Designing a minibinder against a streptococcal histidine triad protein

The binder covers the edge and one face of a small beta sheet, rich in aromatic side chains, on the pneumococcal-type histidine triad protein of Streptococcus.

The target sequence, possibly a single domain: MAEIDQEEGISAEQIVVNITEDGYVTSHGDHYHFYNGKVPFDALISQELIWTDATYQLDKADIVNEVEDGYIIKRQDAYYLYLREGSQKVRIRQ

The starting binder, 65 residues long: QPEEIYIDIRPRKRGDKVEYIIKIYIEKNGRRRKREKRVLAKNKSDLEFIIKIAKRVIRRFRRQQ

In silico complex, binder last:
Amino acid sequence: MAEIDQEEGISAEQIVVNITEDGYVTSHGDHYHFYNGKVPFDALISQELIWTDATYQLDKADIVNEVEDGYIIKRQDAYYLYLREGSQKVRIRQ
Amino acid sequence: QPEEIYIDIRPRKRGDKVEYIIKIYIEKNGRRRKREKRVLAKNKSDLEFIIKIAKRVIRRFRRQQ
């Protein structure tokens, strides 16, 4: 029996699906991981976390940390990805 | 000193409920600890469950200073 067949689920991408004050949650195949700390710069991030309110102007005070496609921001006790102007969305996932 | 906390939650359907297999890994001052728990629950969202567990783990760990 090939090792690869038994490990196909392990090769699934880890995608950040939720961000909290204490850390972030990733979806990984059929299970979830929590990591304490900030979202890594090169993390894959769910498009569901993208900030969509066009009337909001980015405030430096709201920025938690930078990631490849923009900034993690905190607004009203919730966390979002604020896309950088011109982002190519290279690490965004469905 | 800063701690690293990592939690793995695997949902497994058991009839009308979900069994969550929870593995908790804590590293502080070069020392590593692992705990494993199983919880049978009827949560509507696996994501909401892991968020709740993470808050509880962090709160309990910090109380044991």
């Amino acid at each position: 029996m090939a090792e690869i067949d038994q490990e196909e689920g392990i090769s699934a991408e880890q995608i950040v699906v939720n961000i909290t004050e204490d850390g972030y949650v990733t979806s990984h195949g059929d299970h979830y991981h929590f990591y304490n700390g900030k979202v890594p710069f090169d993390a894959l991030i769910s498009q569901e976390l993208i900030w969509t309110d066009a009337t909001y102007q980015l405030d430096k005070a709201d920025i938690v940390n930078e990631v490849e496609d923009g900034y993690i921001i905190k607004r009203q006790d919730a966390y979002y990805l604020y896309l950088r102007e011109g982002s190519q969305k290279v690490r965004i996932r469905q | 000193q800063p701690e690293e906390i990592y939690i793995d939650i695997r949902p497994r359907k058991r009839g009308d409920k979900v069994e969550y297999i929870i593995k908790i890994y804590i590293e502080k001052n070069g020392r590593r600890r692992k705990r494993e728990k199983r919880v049978l629950a009827k949560n509507k969202s696996d994501l909401e469950f892991i968020i709740k567990i993470a808050k509880r783990v962090i709160r309990r760990f910090r109380r044991q200073q």

The binder's first strand pairs with the sheet's edge, its I5, I7 and I9 making backbone hydrogen bonds to target N36, F34 and Y32. Its helix lies across the face, where binder R62 forms a salt bridge with target D22. All structures and outcomes here are computed, so each verdict comes from a prediction and none from an experiment.

What happens with D8N and D46E? Binder D8 hydrogen-bonds to target H33, while D46, on the helix, rests against target Y32. The result is a large predicted loss. N8 keeps the hydrogen bond but no longer packs against H33, and E46 still meets Y32. Losing the charge at position 8 may matter, though the pair cannot be separated here.

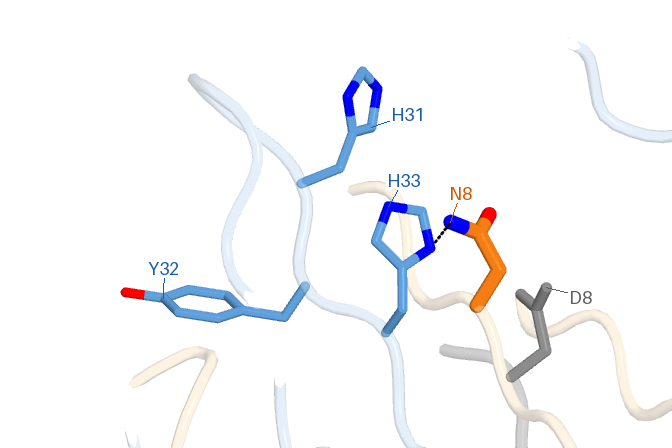
D8N, with the old side chain in gray, the new one in orange and target H31, Y32 and H33 in blue. The close-ups each come from a single predicted structure, whose polar contacts are dashed; the text follows the consensus of the predictions, so the two can differ.

How do D46F and I51Q fare? These helix positions touch target Y32 and N18, respectively. Together they bring a large predicted loss. F46 stays on Y32, and Q51 hydrogen-bonds to N18 and touches target T20. However, binder L47 leaves target V25 and binder I50 leaves target H33, suggesting a less snugly seated helix.

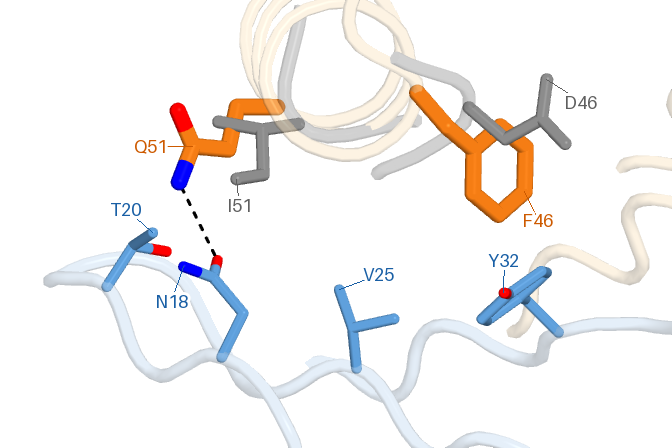
I51Q and D46F with target N18, T20, V25 and Y32.

What about E4L and Y6F on the strand? E4 only grazes target N36, whereas Y6 lies against target H33 and Y35 and hydrogen-bonds to H33. This variant gives a predicted gain and becomes the working design. L4 remains peripheral, F6 touches both rings without the hydrogen bond, and binder R10 gains a salt bridge to target E8. The tyrosine hydroxyl appears dispensable, although either substitution could be behind the gain.

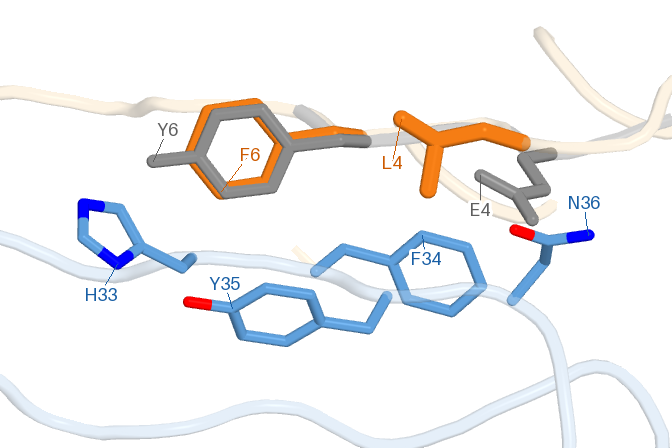
Y6F and E4L with target H33, F34, Y35 and N36.

What follows from E3D and A54H? Binder E3 now only brushes target N36, and A54 sits against target F34. A large loss is predicted. D3 stays marginal, while H54 keeps F34 and hydrogen-bonds to target T20. Binder L47 loses target V17 and N18, so the bulkier histidine may displace the helix.

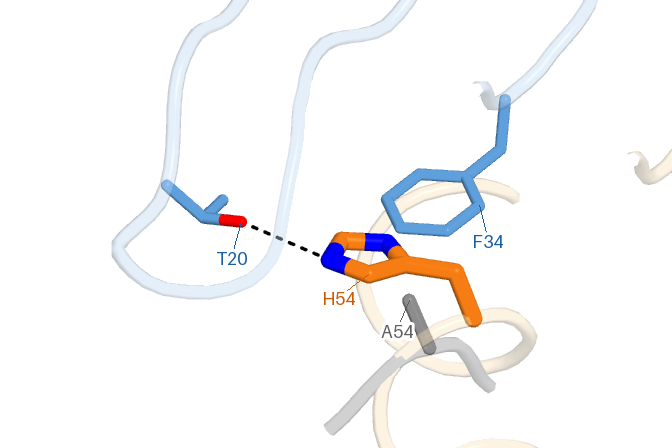
A54H with target T20 and F34.

How does the strand respond to I7L and I9Y? Both isoleucines pair with the target backbone, and I7 also packs against target F34. The predicted loss is large, and the binder can no longer be placed reliably, leaving no contacts to interpret. Beta-branched isoleucine favors strands, so replacing it may weaken the pairing.

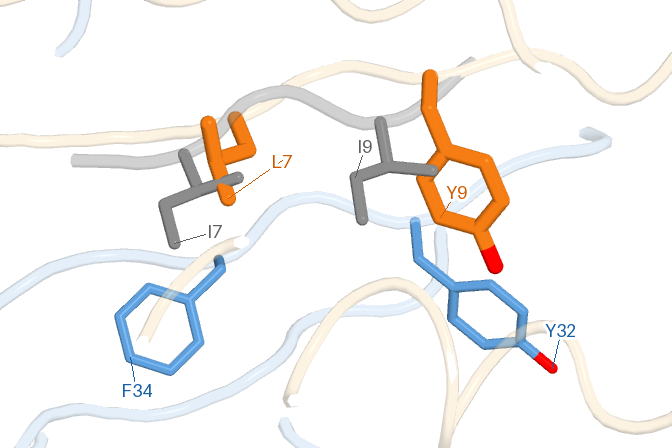
I7L and I9Y with target Y32 and F34.

What do R10S and P11H do? Both original residues touch target H31, and R10 has its salt bridge to target E8. They cause a large predicted loss. S10 keeps H31 without the bridge, and H11 gives up H31 for a glancing contact with target D30. Lost charge pairing or the loss of proline's packing and rigidity could be responsible.

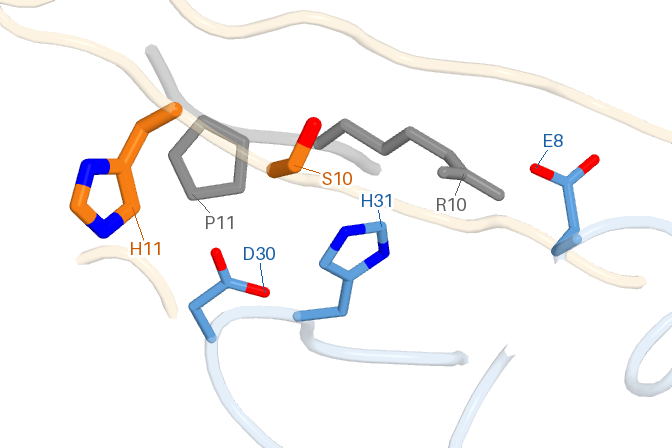
R10S and P11H with target E8, D30 and H31.

And D8R with I58G? In the working design D8 lies against target H33, and I58 against target D22 and F34. The outcome is a predicted loss. R8 bridges to target E8 and hydrogen-bonds to target H31, but binder R10 loses its own bridge, and G58 hardly reaches D22. Glycine removes packing on F34 and tends to destabilize helices, which may outweigh the new bonds.

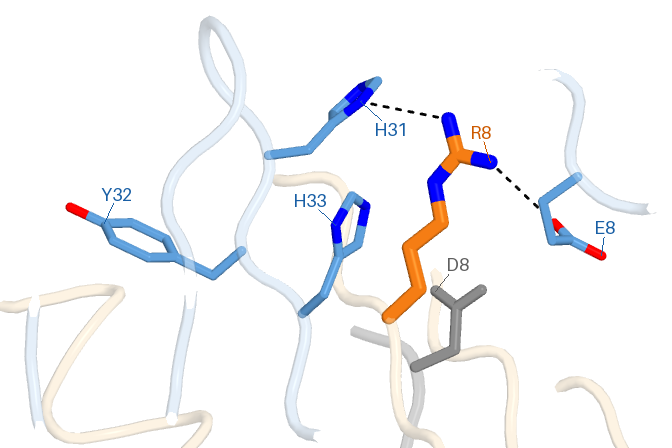
D8R with target E8, H31, Y32 and H33.

Where do A54V and I58V lead? Both helix positions contact target F34, and I58 also meets target D22. They yield a predicted gain and join the working design. The valines keep those partners and binder I5 reaches F34, although binder D46 and L47 lose some packing. A little more bulk at 54 and a little less at 58 may fit the ring better.

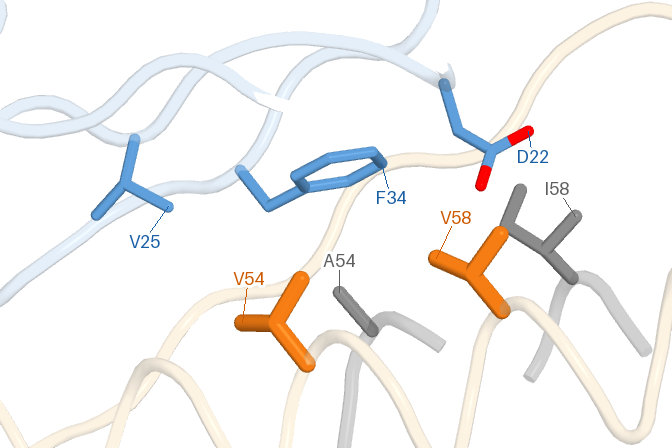
I58V and A54V with target D22, V25 and F34.

What is the effect of I7F and K55R? Binder I7 pairs with and packs against target F34, while K55 scarcely reaches target T20. The variant suffers a large predicted loss. Both new residues keep the old contacts, and among other shifts binder E3 loses its hydrogen bond to target N36. The contacts explain little, though a ring at 7 may crowd F34.

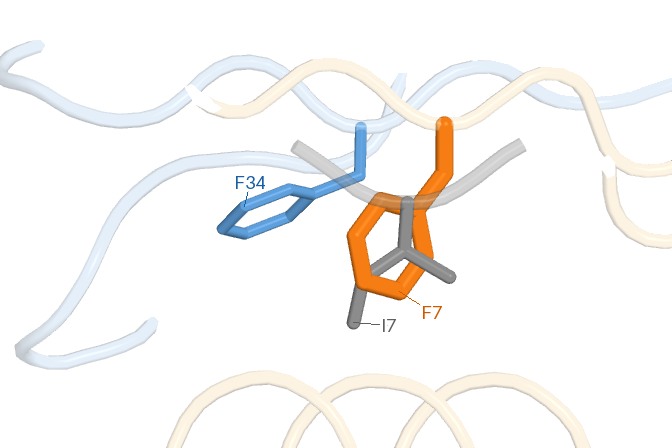
I7F with target F34.

What if E3K is combined with P11H? Here binder E3 has a backbone hydrogen bond with target N36, and P11 rests on target H31. A large predicted loss follows. H11 bonds to the backbone of target D30 instead, K3 finds no lasting partner, and binder I5 loses part of its hold on N36. The strand seems disturbed at both ends.

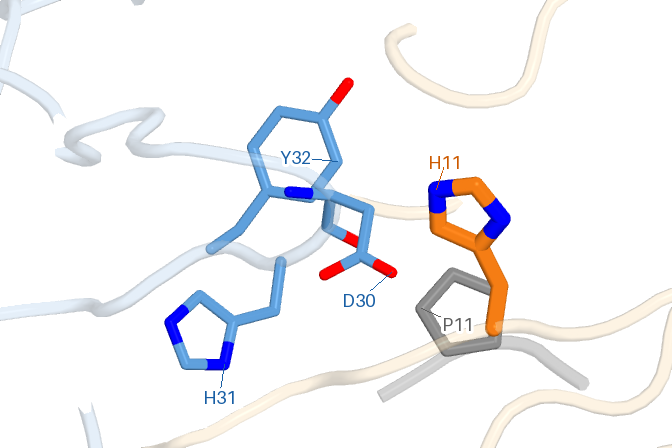
P11H with target D30, H31 and Y32.

How do I50V and V57I play out? Binder I50 leans on target Y32, while V57 has no consistent target contact. The prediction is a gain, and both substitutions are carried forward. V50 keeps Y32, I57 stays off the interface, and binder D46 regains Y32. Trimming position 50 may let the helix settle, or I57 may help the binder's own packing.

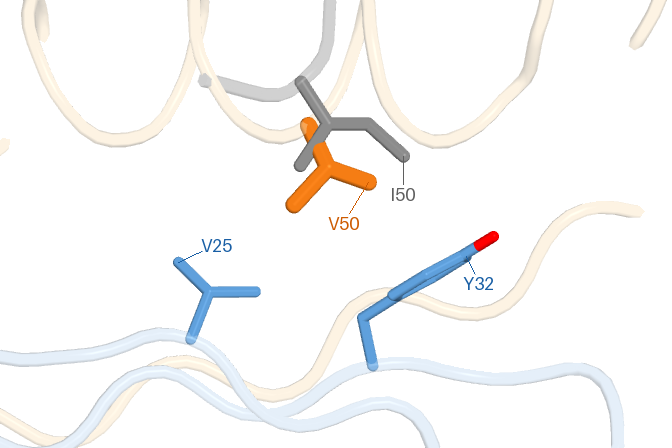
I50V with target V25 and Y32.

What comes of I7W and I51Q? Binder I7 sits against target F34, and I51 against target N18. There is a large predicted loss, with no dependable placement of the binder. Tryptophan may not fit a site that seems to prefer isoleucine's shape, but I51Q has also appeared in an earlier loss.

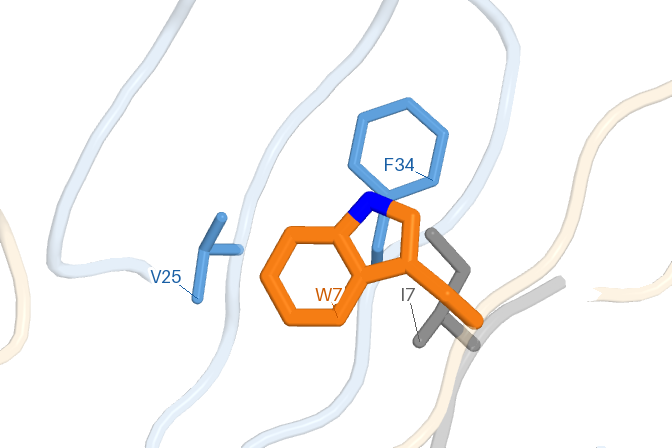
I7W with target V25 and F34.

How does the helix take D46L and V58H? D46 touches target Y32, and V58 touches target D22 and F34. The pair produces a large predicted loss. The new residues keep the same partners, so the contacts do not explain it. Histidine may be too polar or bulky beside F34, or position 46 may prefer an acid.

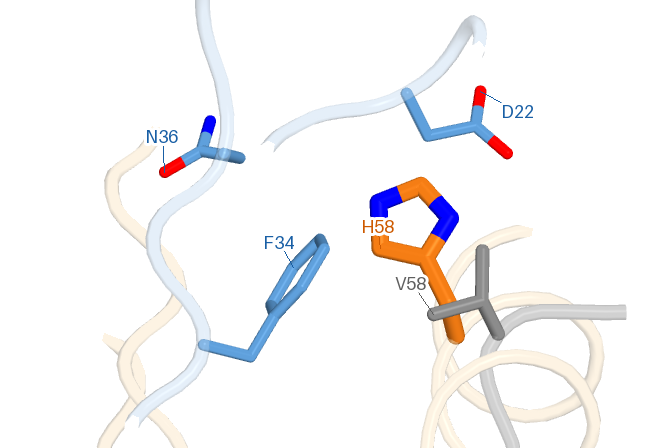
V58H with target D22, F34 and N36.

What about E3L with F6Q? Binder E3 has its backbone bond with target N36, and F6 lies against target H33 and Y35. The prediction is essentially unchanged, and the working design stays. L3 keeps the bond, which needs no particular side chain, and Q6 retains only Y35. A ring at 6 appears not to be essential.

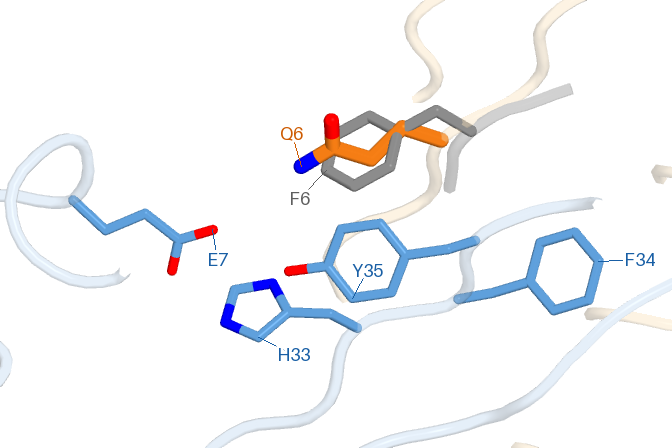
F6Q with target E7, H33, F34 and Y35.

What do D8T and L47S bring? Binder D8 hydrogen-bonds to target H33, and L47 covers target V17 and Y32. They bring a predicted loss. T8 touches H33 without bonding to it, and S47 keeps only Y32. Either the missing bond or the reduced hydrophobic cover could account for this.

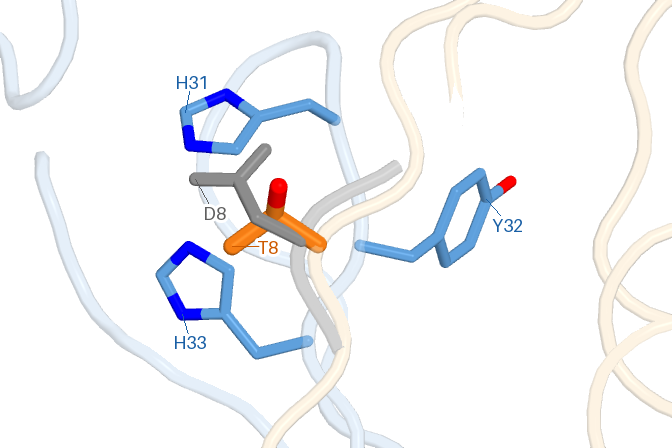
D8T with target H31, Y32 and H33.

How do L4S and D46E compare? Binder L4 just skims target N36, and D46 rests against target Y32. Neither a clear gain nor a loss is predicted, and neither substitution is kept. S4 remains peripheral, while E46 adds a hydrogen bond to Y32. This tolerance points to D8N as the likelier cause of the first variant's loss, though the surrounding design differs.

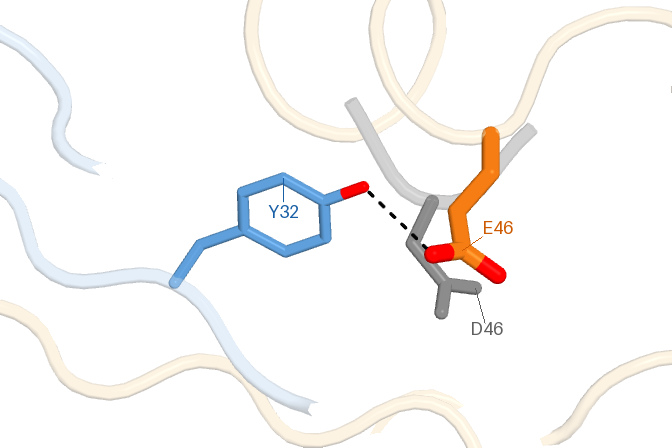
D46E with target Y32.

What happens with F6W and V54M? Binder F6 contacts target H33 and Y35, and V54 contacts target F34. The variant shows a large predicted loss. W6 keeps only Y35, while M54 spreads over target V25, Y32, H33 and F34. Binder E3 and I5 lose backbone bonds to target N36, suggesting that the extra bulk pries the strand's start away.

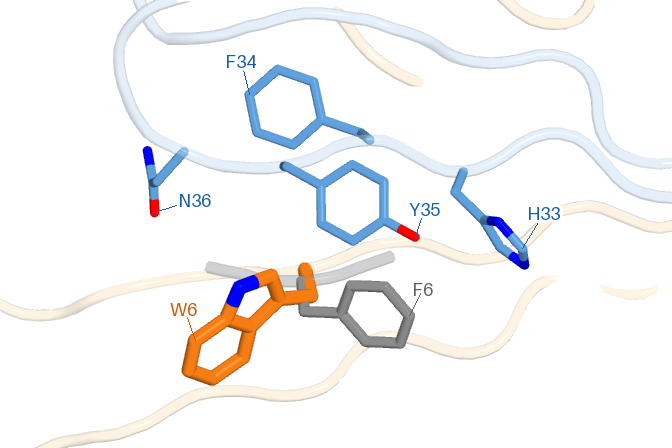
F6W with target H33, F34, Y35 and N36.

The best design overall carries E4L, Y6F, I50V, A54V, V57I and I58V. It shows a large predicted gain over the start, and its interface is modelled with confidence.

Its sequence: QPELIFIDIRPRKRGDKVEYIIKIYIEKNGRRRKREKRVLAKNKSDLEFVIKIVKRIVRRFRRQQ

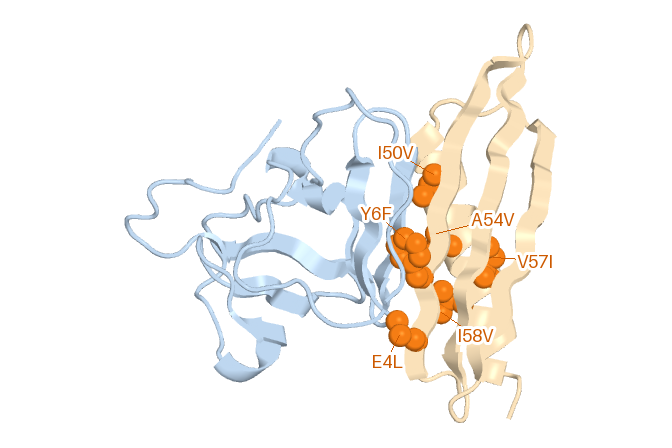
The final complex, with the target pale blue, the binder pale orange and side chains that differ from the start as orange spheres.

What does this target want from a binder? The predictions favor a strand whose positions 5, 7 and 9 pair with the backbone of target N36, F34 and Y32. They favor isoleucine at 7, aspartate at 8 beside target H33, and arginine and proline at 10 and 11 against target H31. Position 4 seems permissive, and 6 accepts phenylalanine or glutamine against target Y35.

On the helix, they favor compact valines at 50, 54 and 58 over target Y32 and F34, aliphatic residues at 47 and 51, and an acid at 46, with binder R62, never varied, opposite target D22. Since substitutions came in pairs, individual blame is uncertain, but the predictions argue against replacing binder I7 or P11, removing the acid at 8, or placing bulky residues at 54 and histidine or glycine at 58. A close fit around the target's rings, with the strand pairing intact, appears to matter more than added contacts.